# Nanobody design against the flagellar protein FlbD

Target, bacterial FlbD: MIRVSGLQGRELTLNADLIETIERTPDTIIKLTNERRYIVREAPEEVVRRVIEFRQAILSGPEIIDRSAPPRSPPQ

Starting nanobody (both chains numbered sequentially, with no antibody scheme): QVQLVESVGGLVQPGDSLRLSCAASGPNVNYHILAWFRQVPGKEREFVSHIRPLGGTNYADSVEGRFTISRDSAKRTVYLQMNTLAPEDTAAYYCAAIEVDPGTGEYNEAPDSWGQGTLVTVSS

Co-folded model of the target and the binder:
Amino acid sequence: MIRVSGLQGRELTLNADLIETIERTPDTIIKLTNERRYIVREAPEEVVRRVIEFRQAILSGPEIIDRSAPPRSPPQ
Amino acid sequence: QVQLVESVGGLVQPGDSLRLSCAASGPNVNYHILAWFRQVPGKEREFVSHIRPLGGTNYADSVEGRFTISRDSAKRTVYLQMNTLAPEDTAAYYCAAIEVDPGTGEYNEAPDSWGQGTLVTVSS
Repeated sequence: MIRVSGLQGRELTLNADLIETIERTPDTIIKLTNERRYIVREAPEEVVRRVIEFRQAILSGPEIIDRSAPPRSPPQ
Repeated sequence: QVQLVESVGGLVQPGDSLRLSCAASGPNVNYHILAWFRQVPGKEREFVSHIRPLGGTNYADSVEGRFTISRDSAKRTVYLQMNTLAPEDTAAYYCAAIEVDPGTGEYNEAPDSWGQGTLVTVSS
């Protein structure tokens, strides 16, 4: 899921798995595989960056914390 | 729905220029994609050009470089500047509008509204 902004700046969340194309003409058009199209305010590069970040977050999985090693940094 | 009214077309010679206009009225006109289509009798209506609310444009290959679409949001009018006209450009020209959700930017490519059309004839 990624966040994008519509024509009047209203934020919406799109399912990144449904994105078929992202075009610049010069506005940004996101076409979904279900034929729905969105004119969004973000640049195509920003939309792509958000898709990549979403995919990377999924692939990272849960963090495993090893408590057997001494603490190395101050608490936050 | 929006209402669309095209300017009077005309009869011109090959190589001439002609400018069409289309006045749009109704709700949220400035958030519509405005488009030009044309139809030669006996053929399917074909896409010519469109302009999106944020200014992006597309052209059919057959007119790119010769035709220019523009819009004036204050006047709620879309224009088609047709340069270097040739006999194959002879057709009925239609203004069309595609509704875009102003909040989400969502749209489908099928026009929601059509003008009545105006004839452009380029003599051979």

All structures and binding outcomes here are a model's in silico predictions, not measurements.

## 1. P102→N, G103→D, E109→D

In the binder's CDR3, P102 lay against the target's Q8 and shared a backbone hydrogen bond with it, G103 grazed target residues G6 to R10, and E109 formed a salt bridge with target R37. Predicted binding improved, and all three edits entered the baseline.

D103 gained a salt bridge to target R10, and D109 kept the one to R37, while N102 lost the bond to Q8. The added charge pair may explain the gain, though no edit was tested alone.

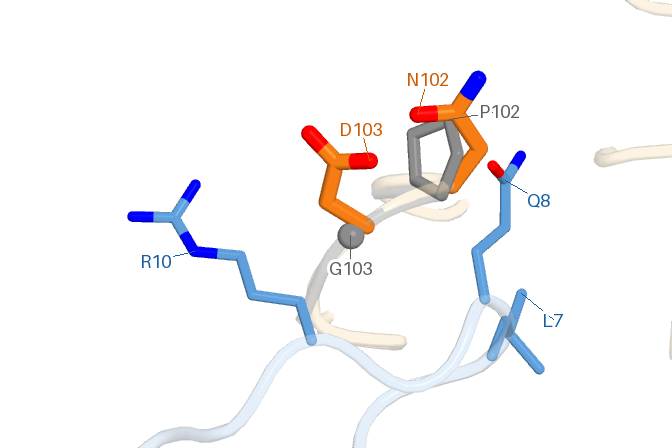
G103→D and P102→N near target L7, Q8 and R10, with old side chains gray, new ones orange and target residues blue. In every panel, a dashed line is a polar contact in that particular model; the discussion ignores those that don't recur across predictions.

## 2. R52→Y, D103→Y, Y107→E

The binder's R52, in CDR2, hydrogen-bonded to target T25, paired with D27 and leaned on I29 and I39. In CDR3, D103 paired with target R10, while Y107 covered target R37 and I39 and bonded to the R37 backbone. The candidate scored far below the baseline and was dropped.

The model could not place it reliably. Losing salt bridges while putting a charge beside the nonpolar target I39 may have been too disruptive.

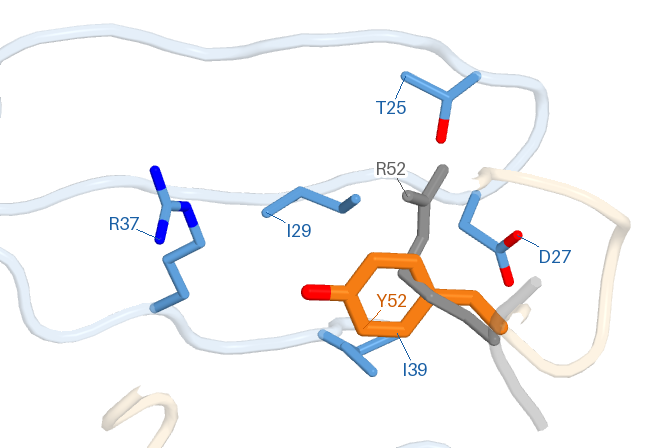
R52→Y with target T25, D27, I29, R37 and I39.

## 3. R52→G, L54→R, N102→P

Besides R52 and its contacts around target D27, these edits replaced the binder's L54, which rested on target L7, and N102, which only brushed target L7 and Q8. Predicted binding was greatly reduced, so the baseline stood.

No dependable complex emerged. Glycine offers no side chain to cover target I29 and I39, a plausible cost that cannot be separated from the other edits.

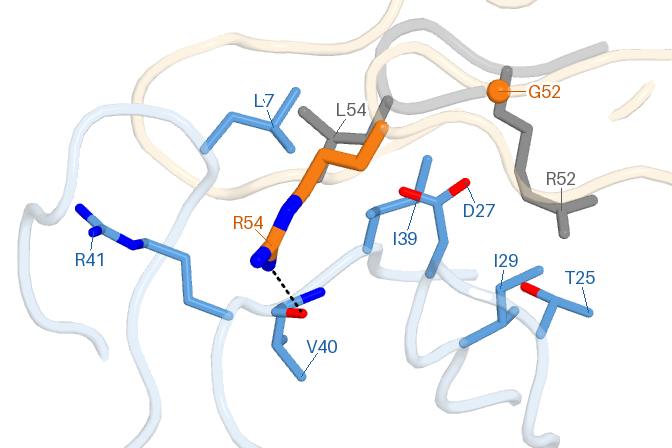
L54→R and R52→G near target L7, T25, D27, I29 and I39.

## 4. D103→A, G105→Y, D109→E

The binder's D103 and D109 paired with target R10 and R37, respectively, and G105 made a backbone hydrogen bond with target I39. Together the edits were expected to reduce affinity sharply, and none was kept.

The binding mode was uncertain. Alanine cannot form a salt bridge, and a tyrosine ring may not fit where the two backbones meet.

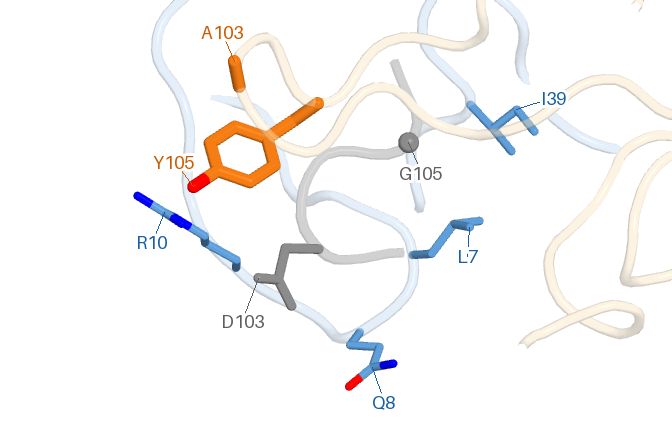
G105→Y and D103→A laid onto the earlier design's pose, near target L7, Q8, R10 and I39.

## 5. G105→A, Y107→F

The binder's G105 and Y107 bonded to the backbone of target I39 and R37, respectively, with the tyrosine ring resting on both residues. This candidate scored below the baseline and was set aside.

Both backbone bonds survived. A105 reached target L12, and F107 added target I29 and Y38 to its contacts. In CDR2, however, T57 lost its backbone bond to target T25, which may have offset the extra packing.

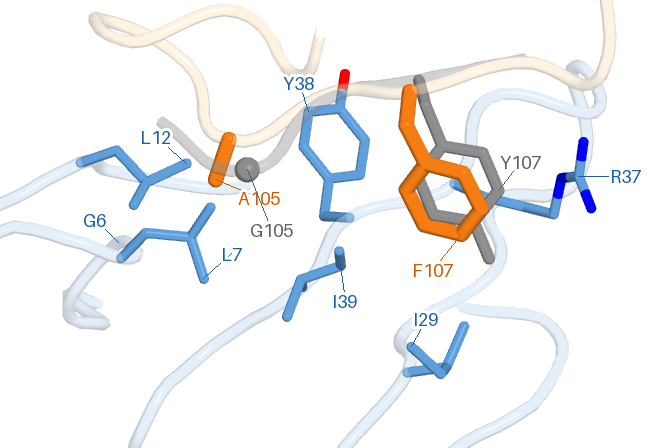
Y107→F and G105→A among target L12, I29, R37, Y38 and I39.

## 6. Y31→G, D103→Y, D109→A

Y31, in the binder's CDR1, hydrogen-bonded to target Q8, while D103 and D109 held the salt bridges to target R10 and R37. Predicted binding was essentially unchanged, and the baseline was retained.

G31 made no lasting contact and A109 hardly reached R37, but Y103 lay against target Q8 and R10 and gained a backbone bond to L7. Those contacts may have compensated. Evidently neither salt bridge was indispensable in this combination.

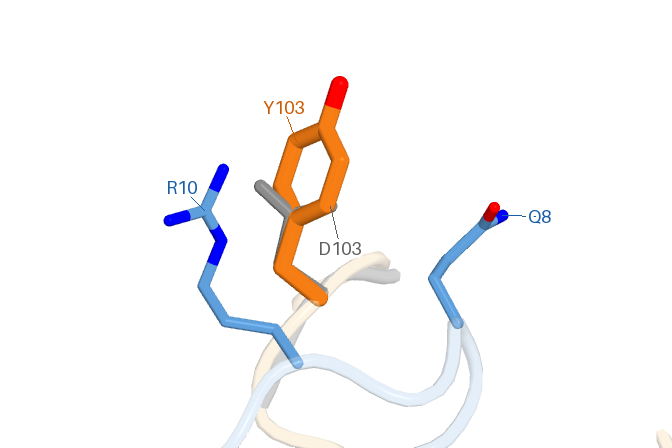
D103→Y beside target Q8 and R10.

## 7. P53→V, D101→L, E106→D

The binder's P53 (CDR2) lightly touched target L7 and I39, and D101 (CDR3) skimmed L7. E106 paired with target R36 and lay against Y38. The candidate scored well below the baseline and was discarded.

It had no trustworthy pose. The shorter aspartate might reach R36 poorly, or removing proline might loosen CDR2.

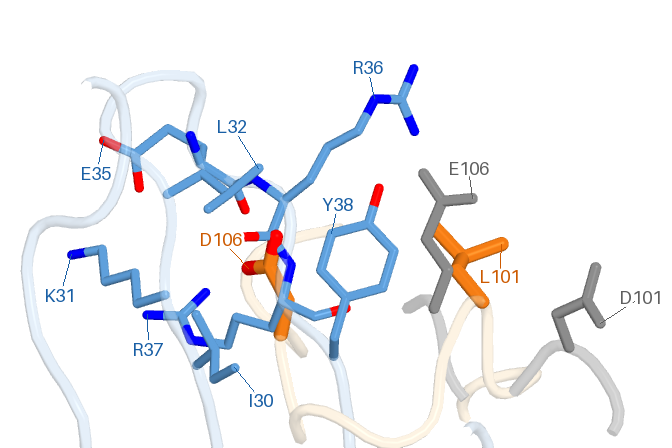
E106→D and D101→L laid onto the earlier design's pose, near target R36, R37 and Y38.

## 8. R52→F, T57→N, Y107→W

In the binder, R52 spanned target T25, D27, I29 and I39, T57 bonded to the target's T25 backbone, and Y107 sat on target R37 and I39. Predicted binding fell steeply, leaving the baseline in place.

The model settled on no convincing arrangement. Phenylalanine and the bulky tryptophan may have crowded each other around target I39, although T57→N could also have contributed.

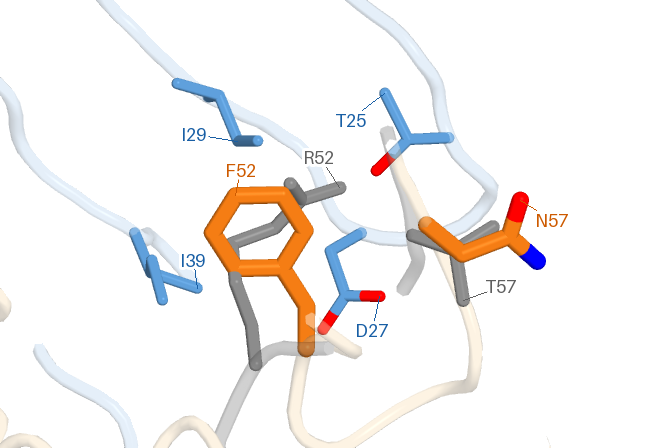
R52→F and T57→N near target T25, D27, I29 and I39.

## 9. R52→F, Y107→F

The binder's R52 supplied polar bonds to target T25 and D27, and like Y107 it touched target I39. This pair of edits was expected to reduce affinity and was not adopted.

F52 lay against target T25, D27, I29 and I39, and F107 against I29, R37, Y38 and I39. The binder's G56 gained a backbone bond to D27. These contacts apparently did not repay the loss of arginine's salt bridge and hydrogen bonds.

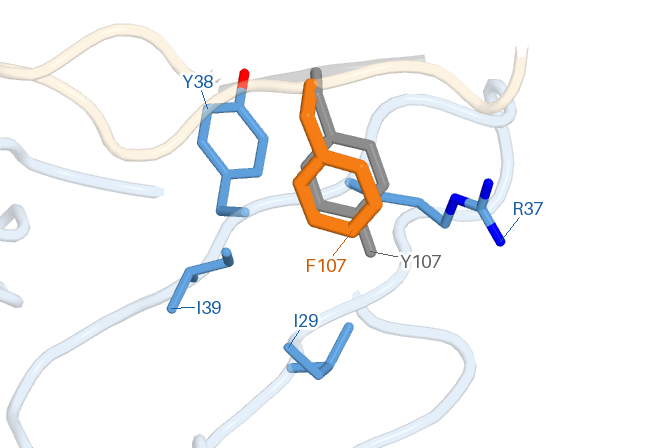
Y107→F against target I29, R37, Y38 and I39.

## 10. T57→S, D101→W, N102→Q

The binder's T57 held a backbone bond with target T25. D101 had only a glancing contact with target L7, as did N102 with L7 and Q8. The candidate scored below the baseline, which stayed as it was.

S57 kept the backbone bond, Q102 hydrogen-bonded to target Q8, and W101 still scarcely met L7. The contacts do not explain the decline, though leaving a large nonpolar ring exposed is generally unfavorable.

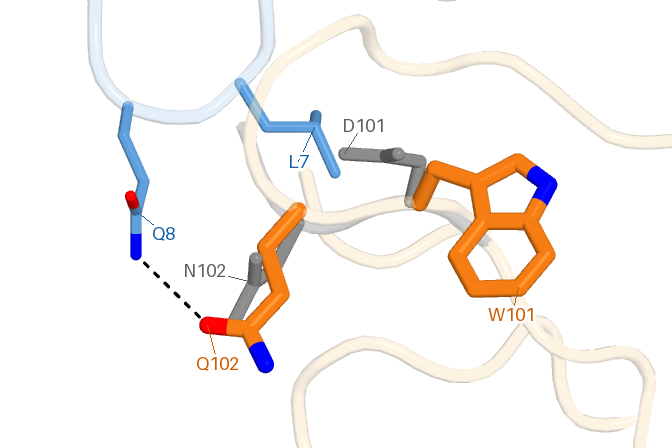
N102→Q and D101→W near target L7 and Q8.

## 11. R52→F, G105→A, Y107→F

The binder's R52 paired with target D27 and bonded to T25, while G105 and Y107 held the backbone of the target strand at I39 and R37. Predicted binding improved, and this candidate became the baseline.

F52 and F107 both covered target I29 and I39, and A105 touched L12. CDR2 rearranged its contacts: L54 left target L7 and bonded through its backbone to D27, and T57 released T25.

Adding R52→F to candidate 5, or G105→A to candidate 9, thus turned a loss into a gain. The rings and the methyl group probably fit best as one nonpolar cluster. An edit's value can depend on what accompanies it.

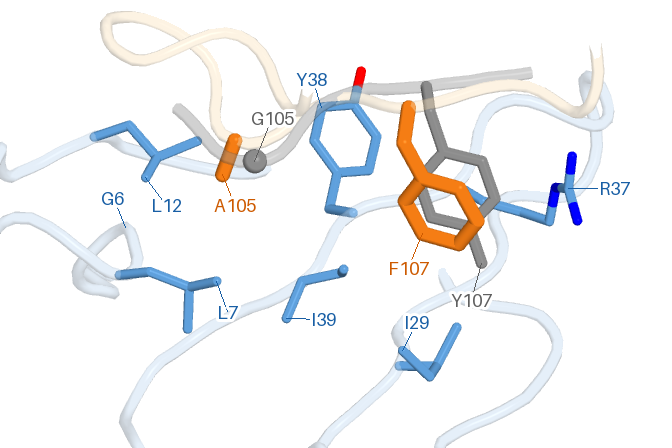
Y107→F and G105→A with target L12, I29, R37, Y38 and I39.

## 12. L54→R, A105→G

The binder's L54 now rested on target D27 and bonded to it through the backbone, while A105 touched target L12 and bonded to I39. The edits were expected to reduce affinity greatly and were not carried forward.

R54 kept the D27 bond and reached target P26, but formed no salt bridge. G105 lost L12, and the binder's G56 lost a backbone bond to target T25. Removing the methyl group is a likely cause, consistent with candidates 9 and 11, though arginine may share responsibility.

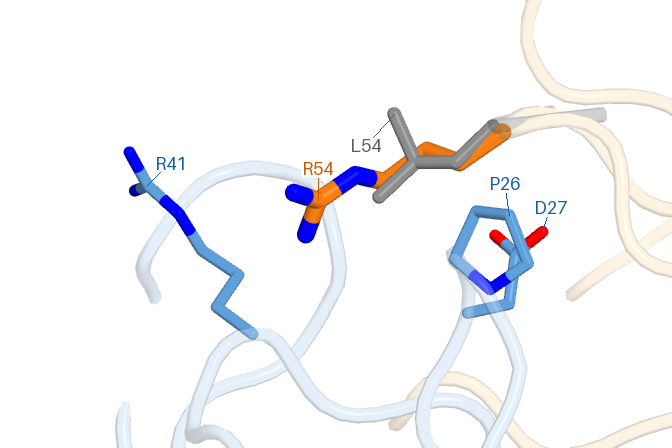
L54→R near target P26, D27 and R41.

## 13. N28→H, L54→T, F107→Y

N28, in the binder's CDR1, just reached target Q8. L54 lay on target D27, and F107 covered target I29, R37, Y38 and I39. This candidate scored far below the baseline and was dropped.

Its placement could not be predicted with confidence. Tyrosine had been tolerated alongside R52, but its hydroxyl may suit the more nonpolar setting with F52 poorly. The other edits remain possible causes.

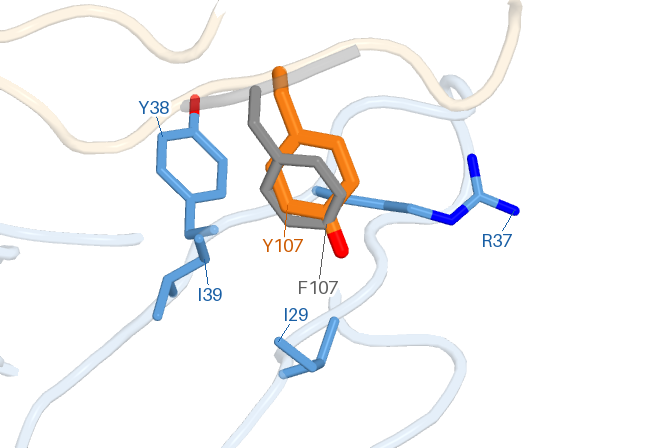
F107→Y beside target I29, R37, Y38 and I39.

## 14. D103→G, T104→F, A105→G

Along the binder's CDR3, D103 paired with target R10, T104 brushed target L12 and Y38, and A105 sat against L12. Predicted binding was much reduced, and the baseline held.

F104 found target R10 and E11, but the salt bridge and alanine's L12 contact disappeared, and binder N102 came off target Q8. The glycines may also have made the loop more flexible, and so costlier to order on binding.

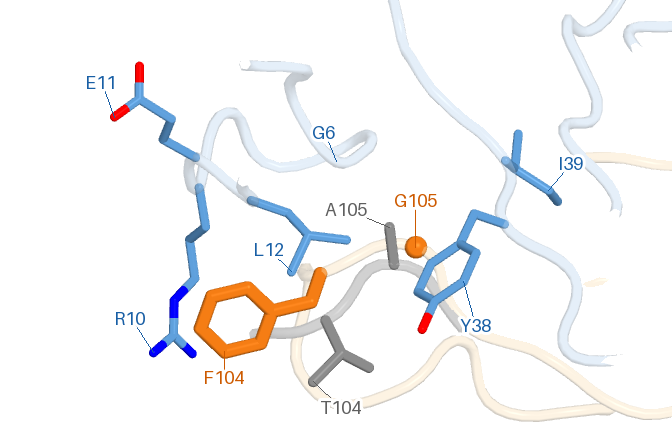
A105→G and T104→F near target R10, E11, L12, Y38 and I39.

## 15. L54→K, T104→S

The binder's L54 contacted target D27, including a backbone hydrogen bond, and T104 made only faint contact with target L12 and Y38. The edits were expected to enhance affinity, and both joined the baseline.

K54 and S104 kept their predecessors' contacts, while binder P53 replaced I33 against target I39. The contacts offer little explanation. Lysine may suit the acidic D27 better than leucine, but no salt bridge appeared, and the similarly charged arginine had not rescued candidate 12.

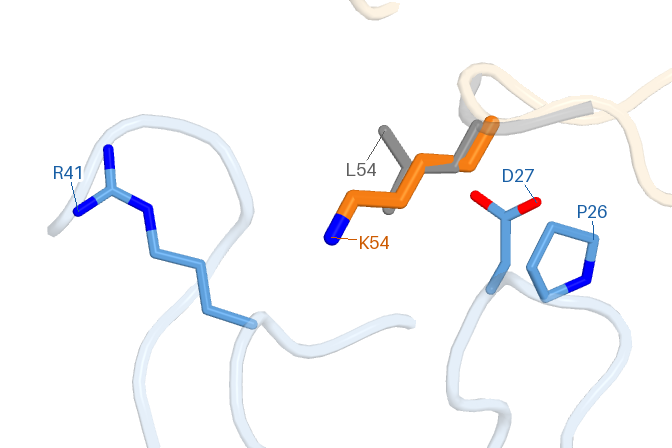
L54→K near target P26, D27 and R41.

## 16. N28→Q, D103→G

The binder's N28 lay at the fringe of target Q8, and D103 formed the salt bridge with target R10. The candidate scored far below the baseline and was not kept.

Q28 settled on Q8, and binder D101 gained hydrogen bonds to target L7 and Q8. However, G103 hardly met R10, and the binder's F52, G55 and G56 all lost contact with target D27. Gains at one edge of the site seem to have come at the expense of the other.

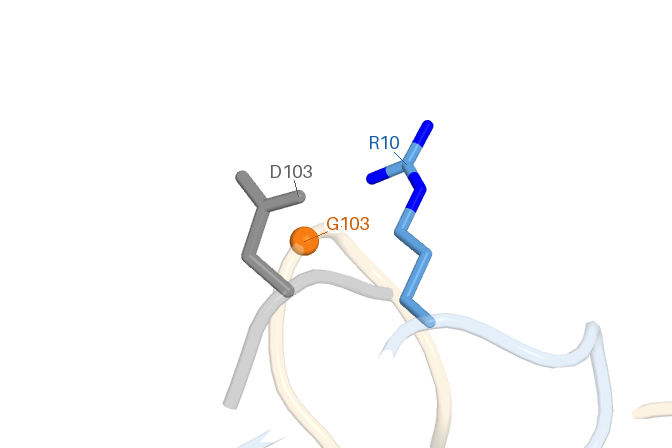
D103→G beside target R10.

## 17. N108→W, D109→E

Both edits lay in the binder's CDR3 by target R37, which N108 grazed and D109 held in a salt bridge. Predicted binding dropped markedly, so neither was retained.

E109 preserved the bridge, and W108 made no persistent contact with the target. The contacts do not account for so large a loss. An unburied tryptophan or a longer, more mobile acid might each carry a cost.

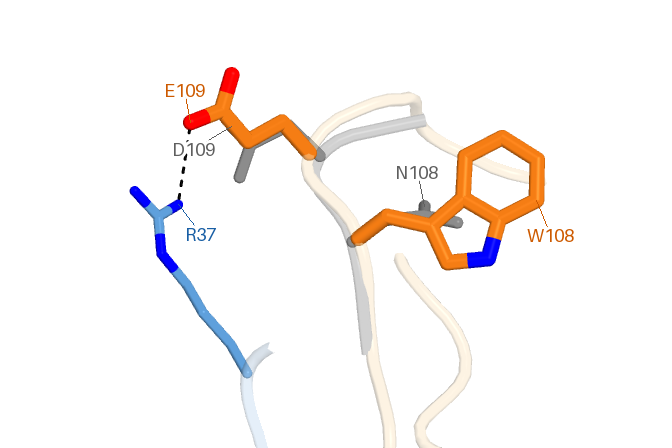
D109→E and N108→W near target R37.

## 18. N28→E, N102→L, D109→E

The binder's N28 skimmed target Q8, N102 rested against Q8, and D109 paired with target R37. These edits were expected to reduce affinity substantially, and the baseline was unchanged.

E28, L102 and E109 kept much the same contacts, and binder V100 even gained one with target L7, so the cause is unclear. Leucine may be a poor partner for the polar Q8. Every candidate with D109→E fared badly, but that edit was never tested alone.

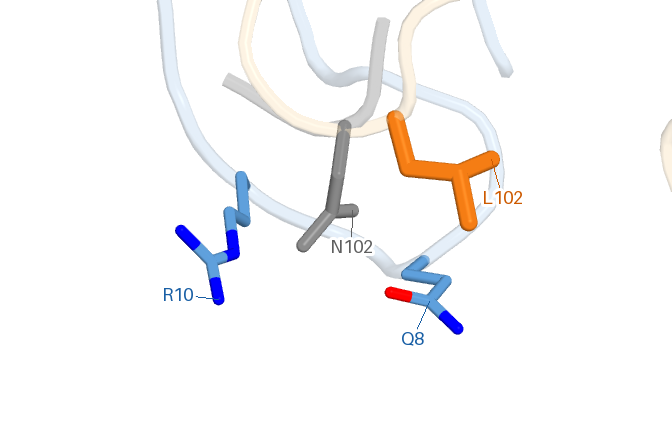
N102→L near target Q8 and R10.

## What the predictions favor for FlbD

Candidate 15 was the best design, carrying R52→F, L54→K, P102→N, G103→D, T104→S, G105→A, Y107→F and E109→D. It scored far above the starting nanobody, with a moderately confident predicted interface.

Final sequence: QVQLVESVGGLVQPGDSLRLSCAASGPNVNYHILAWFRQVPGKEREFVSHIFPKGGTNYADSVEGRFTISRDSAKRTVYLQMNTLAPEDTAAYYCAAIEVDNDSAEFNDAPDSWGQGTLVTVSS

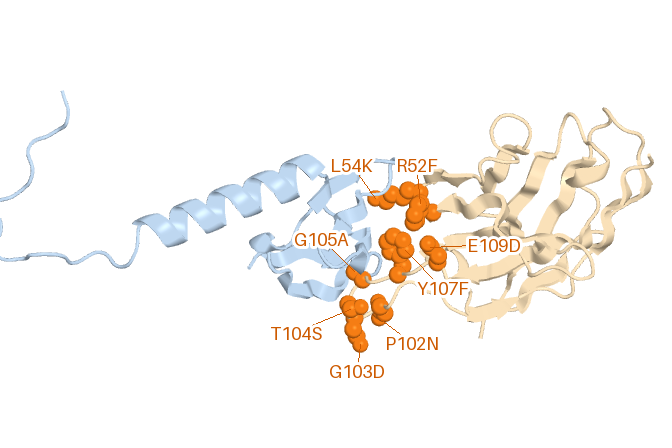
The final complex, with the target pale blue, the binder pale orange and side chains that differ from the start as orange spheres.

The predictions favor a nonpolar center anchored by backbone hydrogen bonds. Phenylalanines at binder positions 52 and 107 meet target I29, while F107, P53 and V100 cover target I39. A small alanine at 105 reaches target L12, and A105 and F107 bond to the backbone of target I39 and R37. The edits at 52, 105 and 107 helped as a set, whereas both pairs tried scored below their baseline.

Around this center, the target's arginines are met by binder acids: R10 by D103, R36 by E106 and R37 by D109. Tyrosine at 103 with alanine at 109 was tolerated in one combination. Target D27 is held by the CDR2 backbone at K54, G55 and G56, with lysine the preferred residue at 54 among those tried. Binder Y31 and N102 cover target Q8.

The predictions argue against glycine at binder position 103, a return to glycine at 105 or glutamate at 109, and arginine at 54. They also disfavor tyrosine at 105, a charge or tryptophan at 107, and tryptophans at 101 or 108 that find little to bury against. These edits all came with others, so the cautions rest on combinations and do not establish individual effects.